# Redesigning a nanobody against a PIN domain-containing protein

The target was a PIN domain-containing protein from Adlercreutzia equolifaciens: MRVLVDTDVWLDVALGRDGHDASLAALYGCIDDGIVMTAAATTLRDAFTIASAADGCTIAYEMLERLMDLAEILPVDSIVCRSALQLRLSSYGDSIIAACARTESIDLVITRNTEPFLSLGIPASTPDEFIEKLGFTAIELGAL

The starting nanobody, numbered sequentially rather than by an antibody scheme: EVQLVESGGGLVQAGGSLRLSCVASGITVSTYTLAWYRQPPGNERDWVATITPDEIYYADSVKGRFTVSRDNAKNTLYLQMNSLEPEDTATYYCWDNKNIIWGQGTLVTVSS

Predicted structure:
Amino acid sequence: MRVLVDTDVWLDVALGRDGHDASLAALYGCIDDGIVMTAAATTLRDAFTIASAADGCTIAYEMLERLMDLAEILPVDSIVCRSALQLRLSSYGDSIIAACARTESIDLVITRNTEPFLSLGIPASTPDEFIEKLGFTAIELGAL
Amino acid sequence: EVQLVESGGGLVQAGGSLRLSCVASGITVSTYTLAWYRQPPGNERDWVATITPDEIYYADSVKGRFTVSRDNAKNTLYLQMNSLEPEDTATYYCWDNKNIIWGQGTLVTVSS
């Protein structure tokens, strides 16, 4: 099973944002169950920009190193970009992630905002929904 | 246990109509995100339509010809297929997005 983890899920964990526990549990669930995690190459740029603004450049590069250790990075080439252009989601970033999901045989997108992907027939779950399928709850993982 | 059982497939002439059913157990069709997919012979699975609690989405290739609906009393999702074309020939699957589960599928064959 191959999942595409959206930028906000990575940032929840890296920056301790609201939803940190559920996003962290989703990542651990992937590791425990041998689920392949992936990220779009544009997620690296977006995550760096936000993390650098919050915690500085050094911490942002350390975060990228960890992200790339955990996830296979999906290419964003001209074919993906043109496919994304045709999808016309309200965010071109979401369109790129959707195009990657189609091109790279992704079984599920893990994201805070499922609607854009569901509107294109791409399976998508929030971190909370995903960990319920794996049999975890945010309360149980918080107690660990 | 969550189960999805598709039915209503068969042989139909081009231009004809067919209604598929997906009977759900272990979930509630009114509050879940459910979808129809199809797999043409020898090809990869294609998206057909998705229904959320709030919205219904269609693939461009079926928009205007196919309609998704649900009967909450029977816990059943429907796919009404009109103006069928030979390229609509496929095994049609029901999908539950939350539980990440497929039905077993029902075969639709559209002849010229």
């Amino acid at each position: 099973m191959r999942v595409l983890v959206d930028t906000d899920v990575w940032l929840d964990v890296a920056l301790g944002r609201d939803g940190h526990d559920a996003s962290l549990a989703a990542l651990y669930g992937c590791i425990d169950d041998g689920i392949v995690m992936t990220a779009a190459a544009t997620t690296l740029r977006d995550a760096f920009t936000i993390a650098s603004a919050a915690d500085g450049c050094t911490i942002a590069y350390e975060m990228l190193e960890r992200l790339m250790d955990l996830a296979e990075i999906l290419p964003v080439d001209s074919i993906v970009c043109r496919s994304a252009l045709q999808l016309r989601l309200s965010s071109y970033g979401d369109s790129i992630i959707a195009a990657c999901a189609r091109t790279e045989s992704i079984d599920l997108v893990i994201t805070r905002n499922t609607e854009p992907f569901l509107s294109l027939g791409i399976p998508a779950s929030t971190p909370d929904e995903f960990i319920e399928k794996l049999g975890f709850t945010a309360i149980e993982l918080g107690a660990l | 246990e969550v189960q999805l059982v598709e039915s209503g497939g068969g042989l139909v002439q081009a231009g004809g109509s067919l209604r598929l059913s997906c009977v759900a157990s272990g979930i509630t069709v009114s509050t879940y995100t459910l979808a129809w997919y199809r797999q043409p012979p020898g090809n990869e699975r294609d998206w057909v339509a998705t229904i959320t609690p709030d919205e219904i989405y269609y693939a461009d290739s079926v928009k205007g010809r196919f309609t998704v609906s649900r009967d909450n009393a029977k816990n059943t999702l429907y796919l009404q297929m009109n103006s069928l074309e030979p390229e609509d020939t496929a095994t049609y699957y029901c999908w539950d997005n939350k539980n990440i589960i497929w039905g077993q599928g029902t075969l639709v064959t559209v002849s010229s």

All structures and binding effects described here were predicted by computation, not measured in a laboratory.

## Round 1: T50Q

T50Q was expected to hurt binding relative to the starting design, the first reference. Thr50, in the binder's CDR2, only grazed target Leu118 and Gly121. The variant could not be placed confidently on the target, so its contacts were unknown, but the longer, polar glutamine may have been hard to accommodate there.

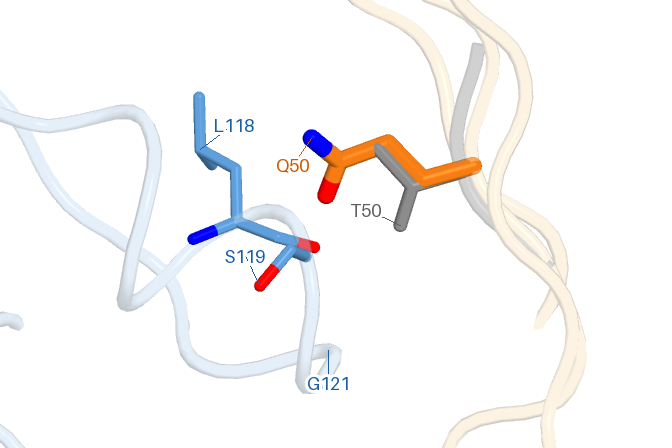
T50Q overlaid on the earlier pose near target Leu118, Ser119 and Gly121, with the old side chain gray, the new one orange and target residues blue. Here and below, any dashes link polar atoms that lie close in one sampled model; a bond that most other predictions lack is treated as absent in the text.

## Round 2: T50V + K98W

The predicted effect of T50V + K98W was negative, and no reliable binding arrangement emerged. Valine kept threonine's shape but removed its hydroxyl, while tryptophan removed the charge with which CDR3 Lys98 had formed a salt bridge to target Glu132. Either substitution could have been responsible.

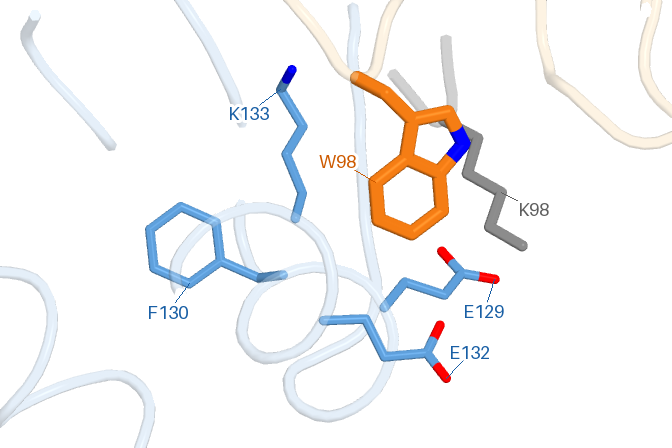
K98W beside target Glu129, Phe130, Glu132 and Lys133.

## Round 3: Y57S + N97Y

With Y57S + N97Y, predicted affinity was lower. In CDR2, Tyr57 had hydrogen-bonded to target Glu115 and packed against Glu115 and Ser119. In CDR3, Asn97 had hydrogen-bonded to the backbone of target Ala124. The variant's position was uncertain, and losing one ring could not be separated from adding the other. The starting design remained the reference.

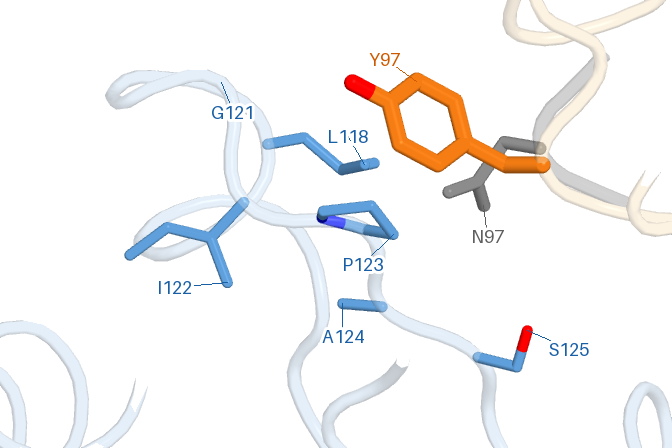
N97Y overlaid on the earlier pose near target Pro123, Ala124 and Ser125.

## Round 4: K98H + N99D

K98H + N99D was predicted to improve binding, and the pair was carried forward. In CDR3, His98 rested against target Lys133 in place of the salt bridge to Glu132. Asn99 had made a backbone hydrogen bond to Lys133, whereas Asp99 only brushed it. Binder Asn97 also gained packing against target Pro123.

Two polar interactions had gone, so the contacts did not fully explain the gain. Exchanging a positive charge for a negative one near Lys133 may have contributed, as may a better seating of the loop.

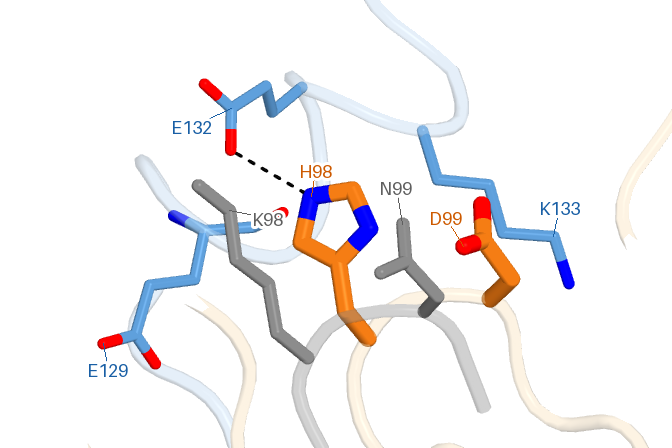
K98H + N99D with target Glu129, Glu132 and Lys133.

## Round 5: N97Y + D99N

The modelled interaction got much weaker with N97Y + D99N, and the pose became unreliable. In the reference, binder Asn97 packed against target Pro123 and hydrogen-bonded to Ser125 and the Ala124 backbone. A bulky tyrosine would struggle to reproduce that compact network, although the loss of charge at position 99 could also have mattered.

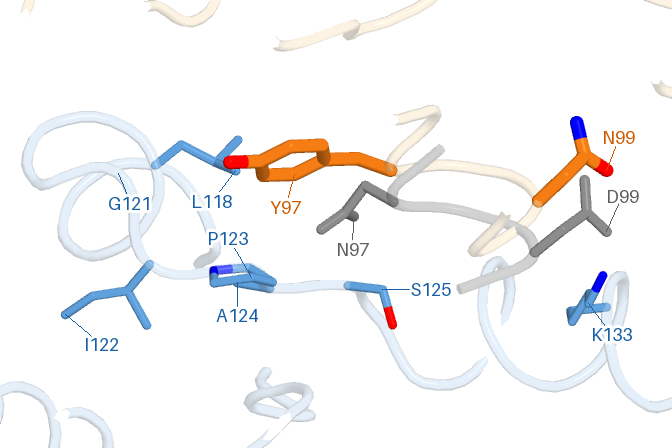
N97Y + D99N near target Pro123, Ala124, Ser125 and Lys133.

## Round 6: D99R

D99R was expected to hurt considerably. Binder Asp99 had made only marginal contact with target Lys133, yet the arginine variant had no dependable pose. The charge reversal near a lysine may have been unfavorable in this particular reference, but so light a contact explained little.

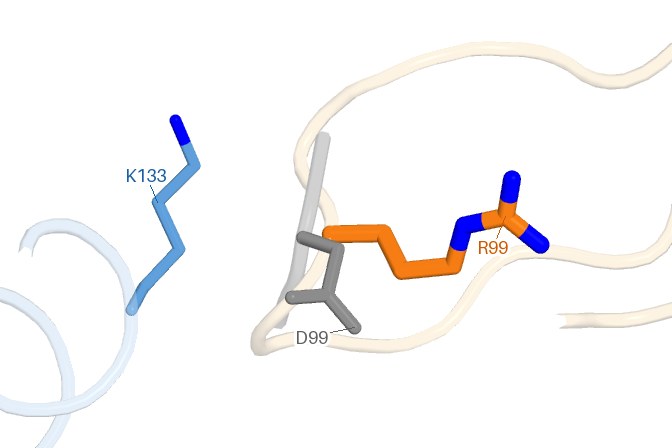
D99R beside target Lys133.

## Round 7: T50W

Predicted affinity was far lower with T50W. Binder Thr50 just reached target Leu118, and with tryptophan there was no trustworthy placement. As with glutamine, the larger side chain may have crowded the interface: light contact did not necessarily mean spare room.

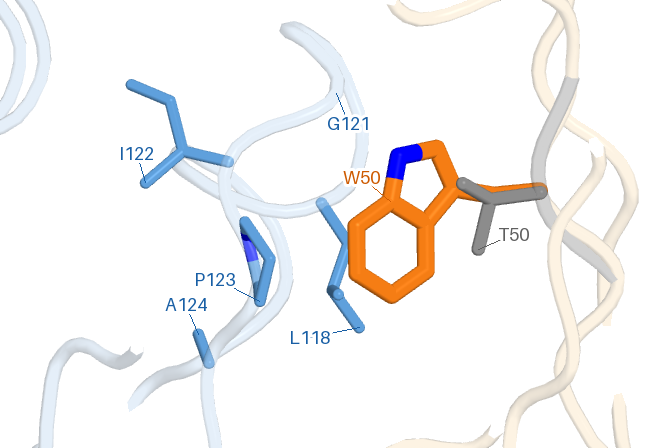
T50W overlaid on the earlier pose near target Leu118, Gly121 and Pro123.

## Round 8: Y57R + D99N

Y57R + D99N was predicted to impair binding severely, leaving the binding arrangement unresolved. Binder Tyr57 had lain against target Leu118 and Ser119, and a flexible, charged arginine was probably a poor replacement for its ring. Asp99, at the fringe of target Lys133, changed too, so the cost could not be assigned.

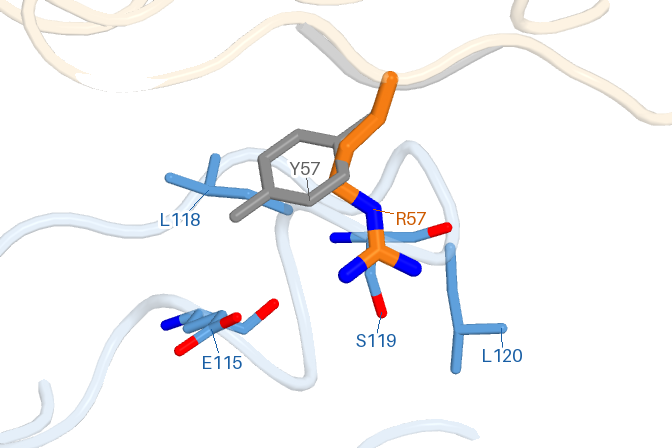
Y57R overlaid on the earlier pose near target Glu115, Leu118 and Ser119.

## Round 9: T52D + H98A

For T52D + H98A the predicted effect was strongly negative, with no clear pose. CDR2 Thr52 had skimmed target Leu118, so aspartate put a charge near a hydrophobic side chain. Alanine removed the His98 ring that had packed against target Lys133. Both were plausible costs, and the round 4 design stayed the reference.

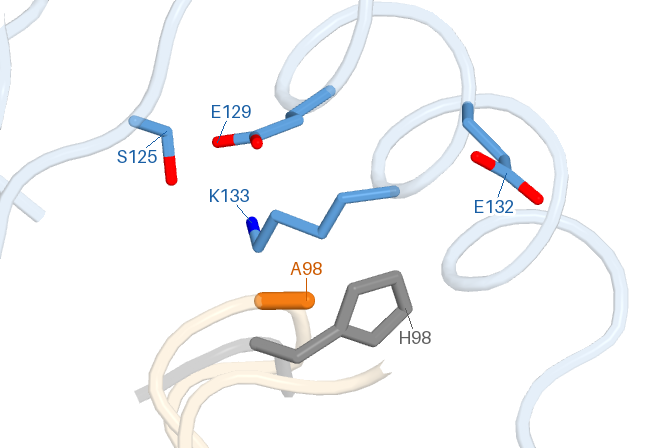
H98A near target Ser125, Glu129, Glu132 and Lys133.

## Round 10: W95L

W95L was expected to help greatly and entered the reference. Trp95, at the base of CDR3, had packed against target Pro123, which Leu95 scarcely reached. Other binder residues adjusted: His98 gained a hydrogen bond to target Ser125, and Ile100 moved onto Pro123 while leaving Met1. The smaller side chain may have let the loop settle more favorably, even at the expense of its own contact.

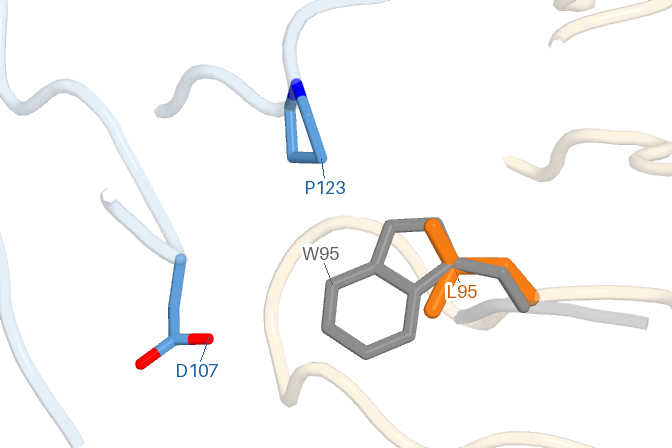
W95L with target Asp107 and Pro123.

## Round 11: Y57S

Y57S alone made the modelled interaction much weaker. Binder Tyr57 had covered target Glu115, Leu118 and Ser119, and the serine variant could not be positioned with confidence. Serine kept a hydroxyl but lacked the ring's reach and surface, suggesting that broad packing was what this helical patch needed.

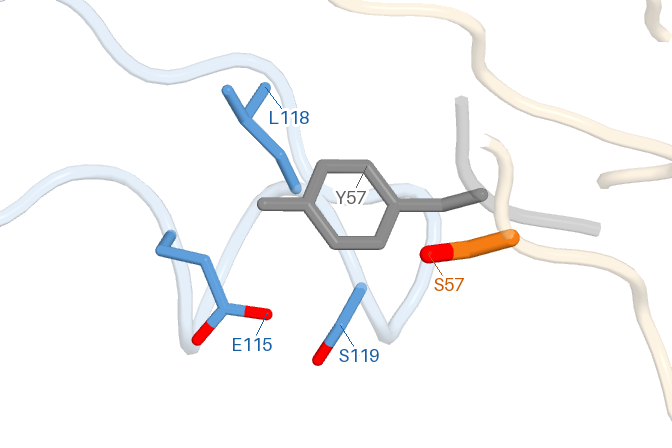
Y57S near target Glu115, Leu118 and Ser119.

## Round 12: H98L + D99Q

Predicted affinity was much lower with H98L + D99Q. Binder His98 had hydrogen-bonded to target Ser125 and packed against Ser125 and Glu129. Leu98, whose side chain cannot hydrogen-bond, lay instead against Leu108, Lys133 and Leu134. Asp99 had packed against target Lys133, while Gln99 only grazed Pro123.

Binder Tyr32 gained contact with Lys133, but Asn97 lost its packing on Pro123, and Ile100 lost both Leu108 and Pro123. The pair seemed to have displaced CDR3, and the new hydrophobic contacts did not compensate.

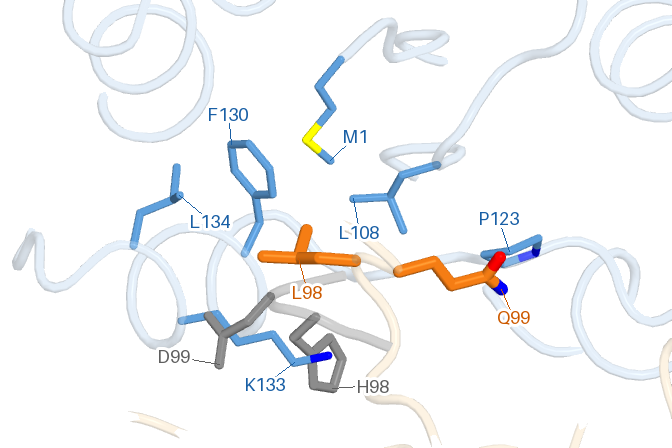
H98L + D99Q, with the old binder overlaid on the new pose, near target Leu108, Pro123, Lys133 and Leu134.

## Round 13: N97G + D99W

N97G + D99W was predicted to impair binding sharply and gave no credible pose. Glycine removed the side chain of binder Asn97, a residue that had packed on target Pro123 and hydrogen-bonded to the Ala124 backbone, and may have loosened the loop. Tryptophan added bulk where Asp99 had met target Lys133. Their effects could not be separated, and the round 10 design was retained.

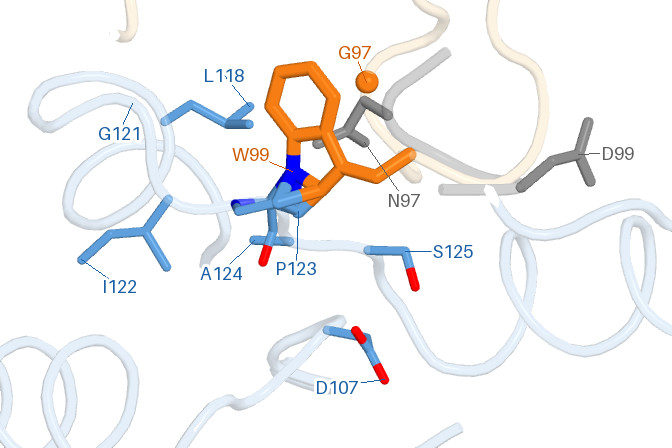
N97G + D99W near target Pro123, Ala124 and Ser125.

## Round 14: E55K + D99R

The predicted effect of E55K + D99R was positive, making this the new reference. CDR2 Glu55 had lacked any steady target contact, whereas Lys55 formed a salt bridge with target Glu115. Asp99 had packed against target Lys133; Arg99 hydrogen-bonded to that residue's backbone and packed against Leu134. Binder Tyr32 and His98 also gained packing on Lys133, and Ile100 regained target Met1.

D99R alone had been strongly unfavorable in round 6. The difference could have come from Lys55, from the intervening W95L, or from both, so arginine's own contribution remained uncertain.

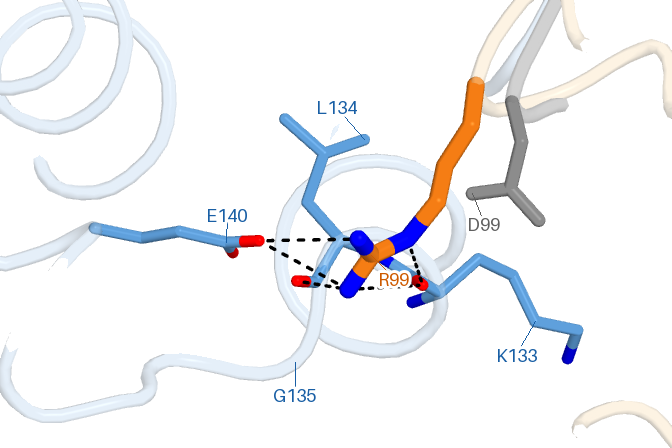
D99R near target Lys133, Leu134, Gly135 and Glu140.

## Round 15: Y32D

The modelled interaction got stronger with Y32D, which was also kept. In CDR1, Tyr32 had packed against target Lys133, and Asp32 preserved that contact while adding a salt bridge, the likely source of the gain. Binder Thr31 gained a backbone hydrogen bond to Lys133, Arg99 gained packing on it, and His98 gained packing on Ser125. These changes apparently outweighed the loss of binder Thr33's contact with target Leu118 and Arg99's with Leu134.

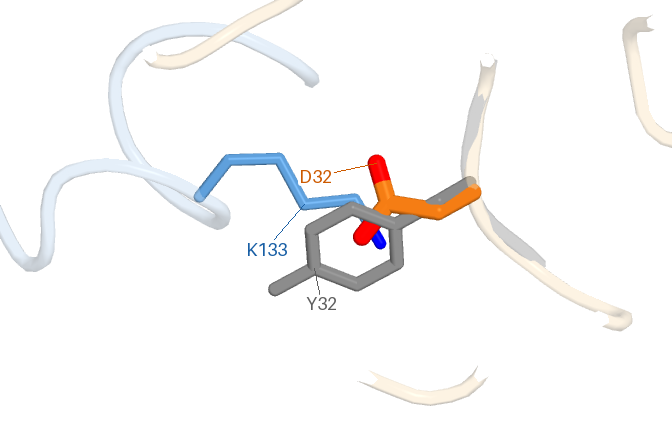
Y32D beside target Lys133.

## Round 16: R99K

R99K was expected to hurt badly, although it preserved the charge. Binder Arg99 had packed against target Lys133 and hydrogen-bonded to its backbone, but Lys99 made only glancing contact. Neighboring Ile100 lost its packing on target Met1, Leu108 and Pro123. In this setting, arginine's broad guanidinium group may have secured the loop in a way that lysine's single amine could not.

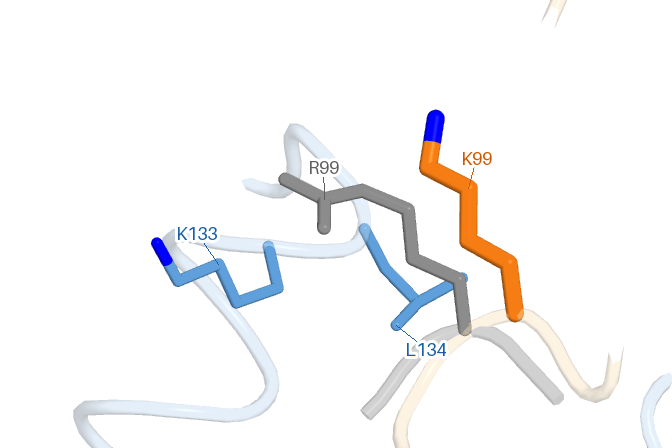
R99K near target Lys133 and Leu134.

## The resulting design

The round 15 design was the best overall, with a confidently modelled interface and far higher predicted affinity than the start. It carried Y32D + E55K + W95L + K98H + N99R, position 99 having passed through aspartate.

Its sequence was: EVQLVESGGGLVQAGGSLRLSCVASGITVSTDTLAWYRQPPGNERDWVATITPDKIYYADSVKGRFTVSRDNAKNTLYLQMNSLEPEDTATYYCLDNHRIIWGQGTLVTVSS

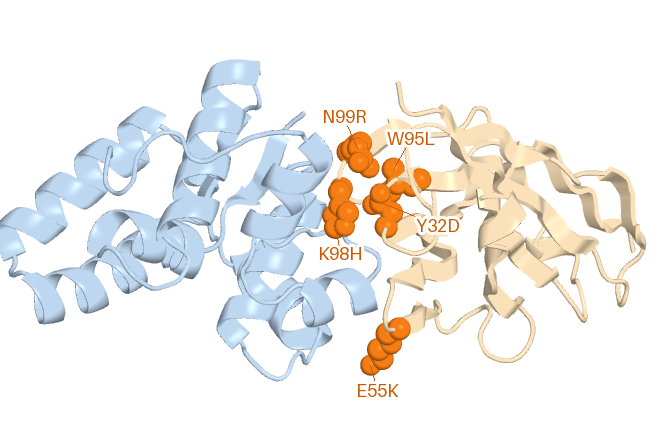
The whole final complex, with the target pale blue, the binder pale orange and side chains differing from the start as orange spheres.

## What this target wants from a binder

The predictions favored a binder that surrounded target Lys133. An acidic side chain at binder position 32 paired with its charge, Thr31 and Arg99 hydrogen-bonded to it, and His98 packed alongside. At target Glu115, Leu118 and Ser119, they favored an aromatic ring at binder position 57, with a positive charge at 55 to meet Glu115, though Lys55 was never tested alone.

Between these patches, the favored CDR3 used compact polar side chains, Asn97 for the target's Ala124 backbone and His98 for Ser125. Hydrophobic Ile100 lay against target Met1, Asp107, Leu108 and Pro123, and leucine was preferred to tryptophan at binder position 95. Framework Tyr37 hydrogen-bonded to the target's Gly121 backbone and Trp47 covered Ser119 to Gly121; neither they nor Ile100 were varied.

The clearest things to avoid, according to the predictions, were enlarging binder Thr50, cutting Tyr57 down to serine and swapping Arg99 for lysine in the final setting. Replacing Asn97 or His98 was also unfavorable, but only ever tried alongside other substitutions. Arginine at 99 was favored only in combination, so that choice depended on the rest of the binder.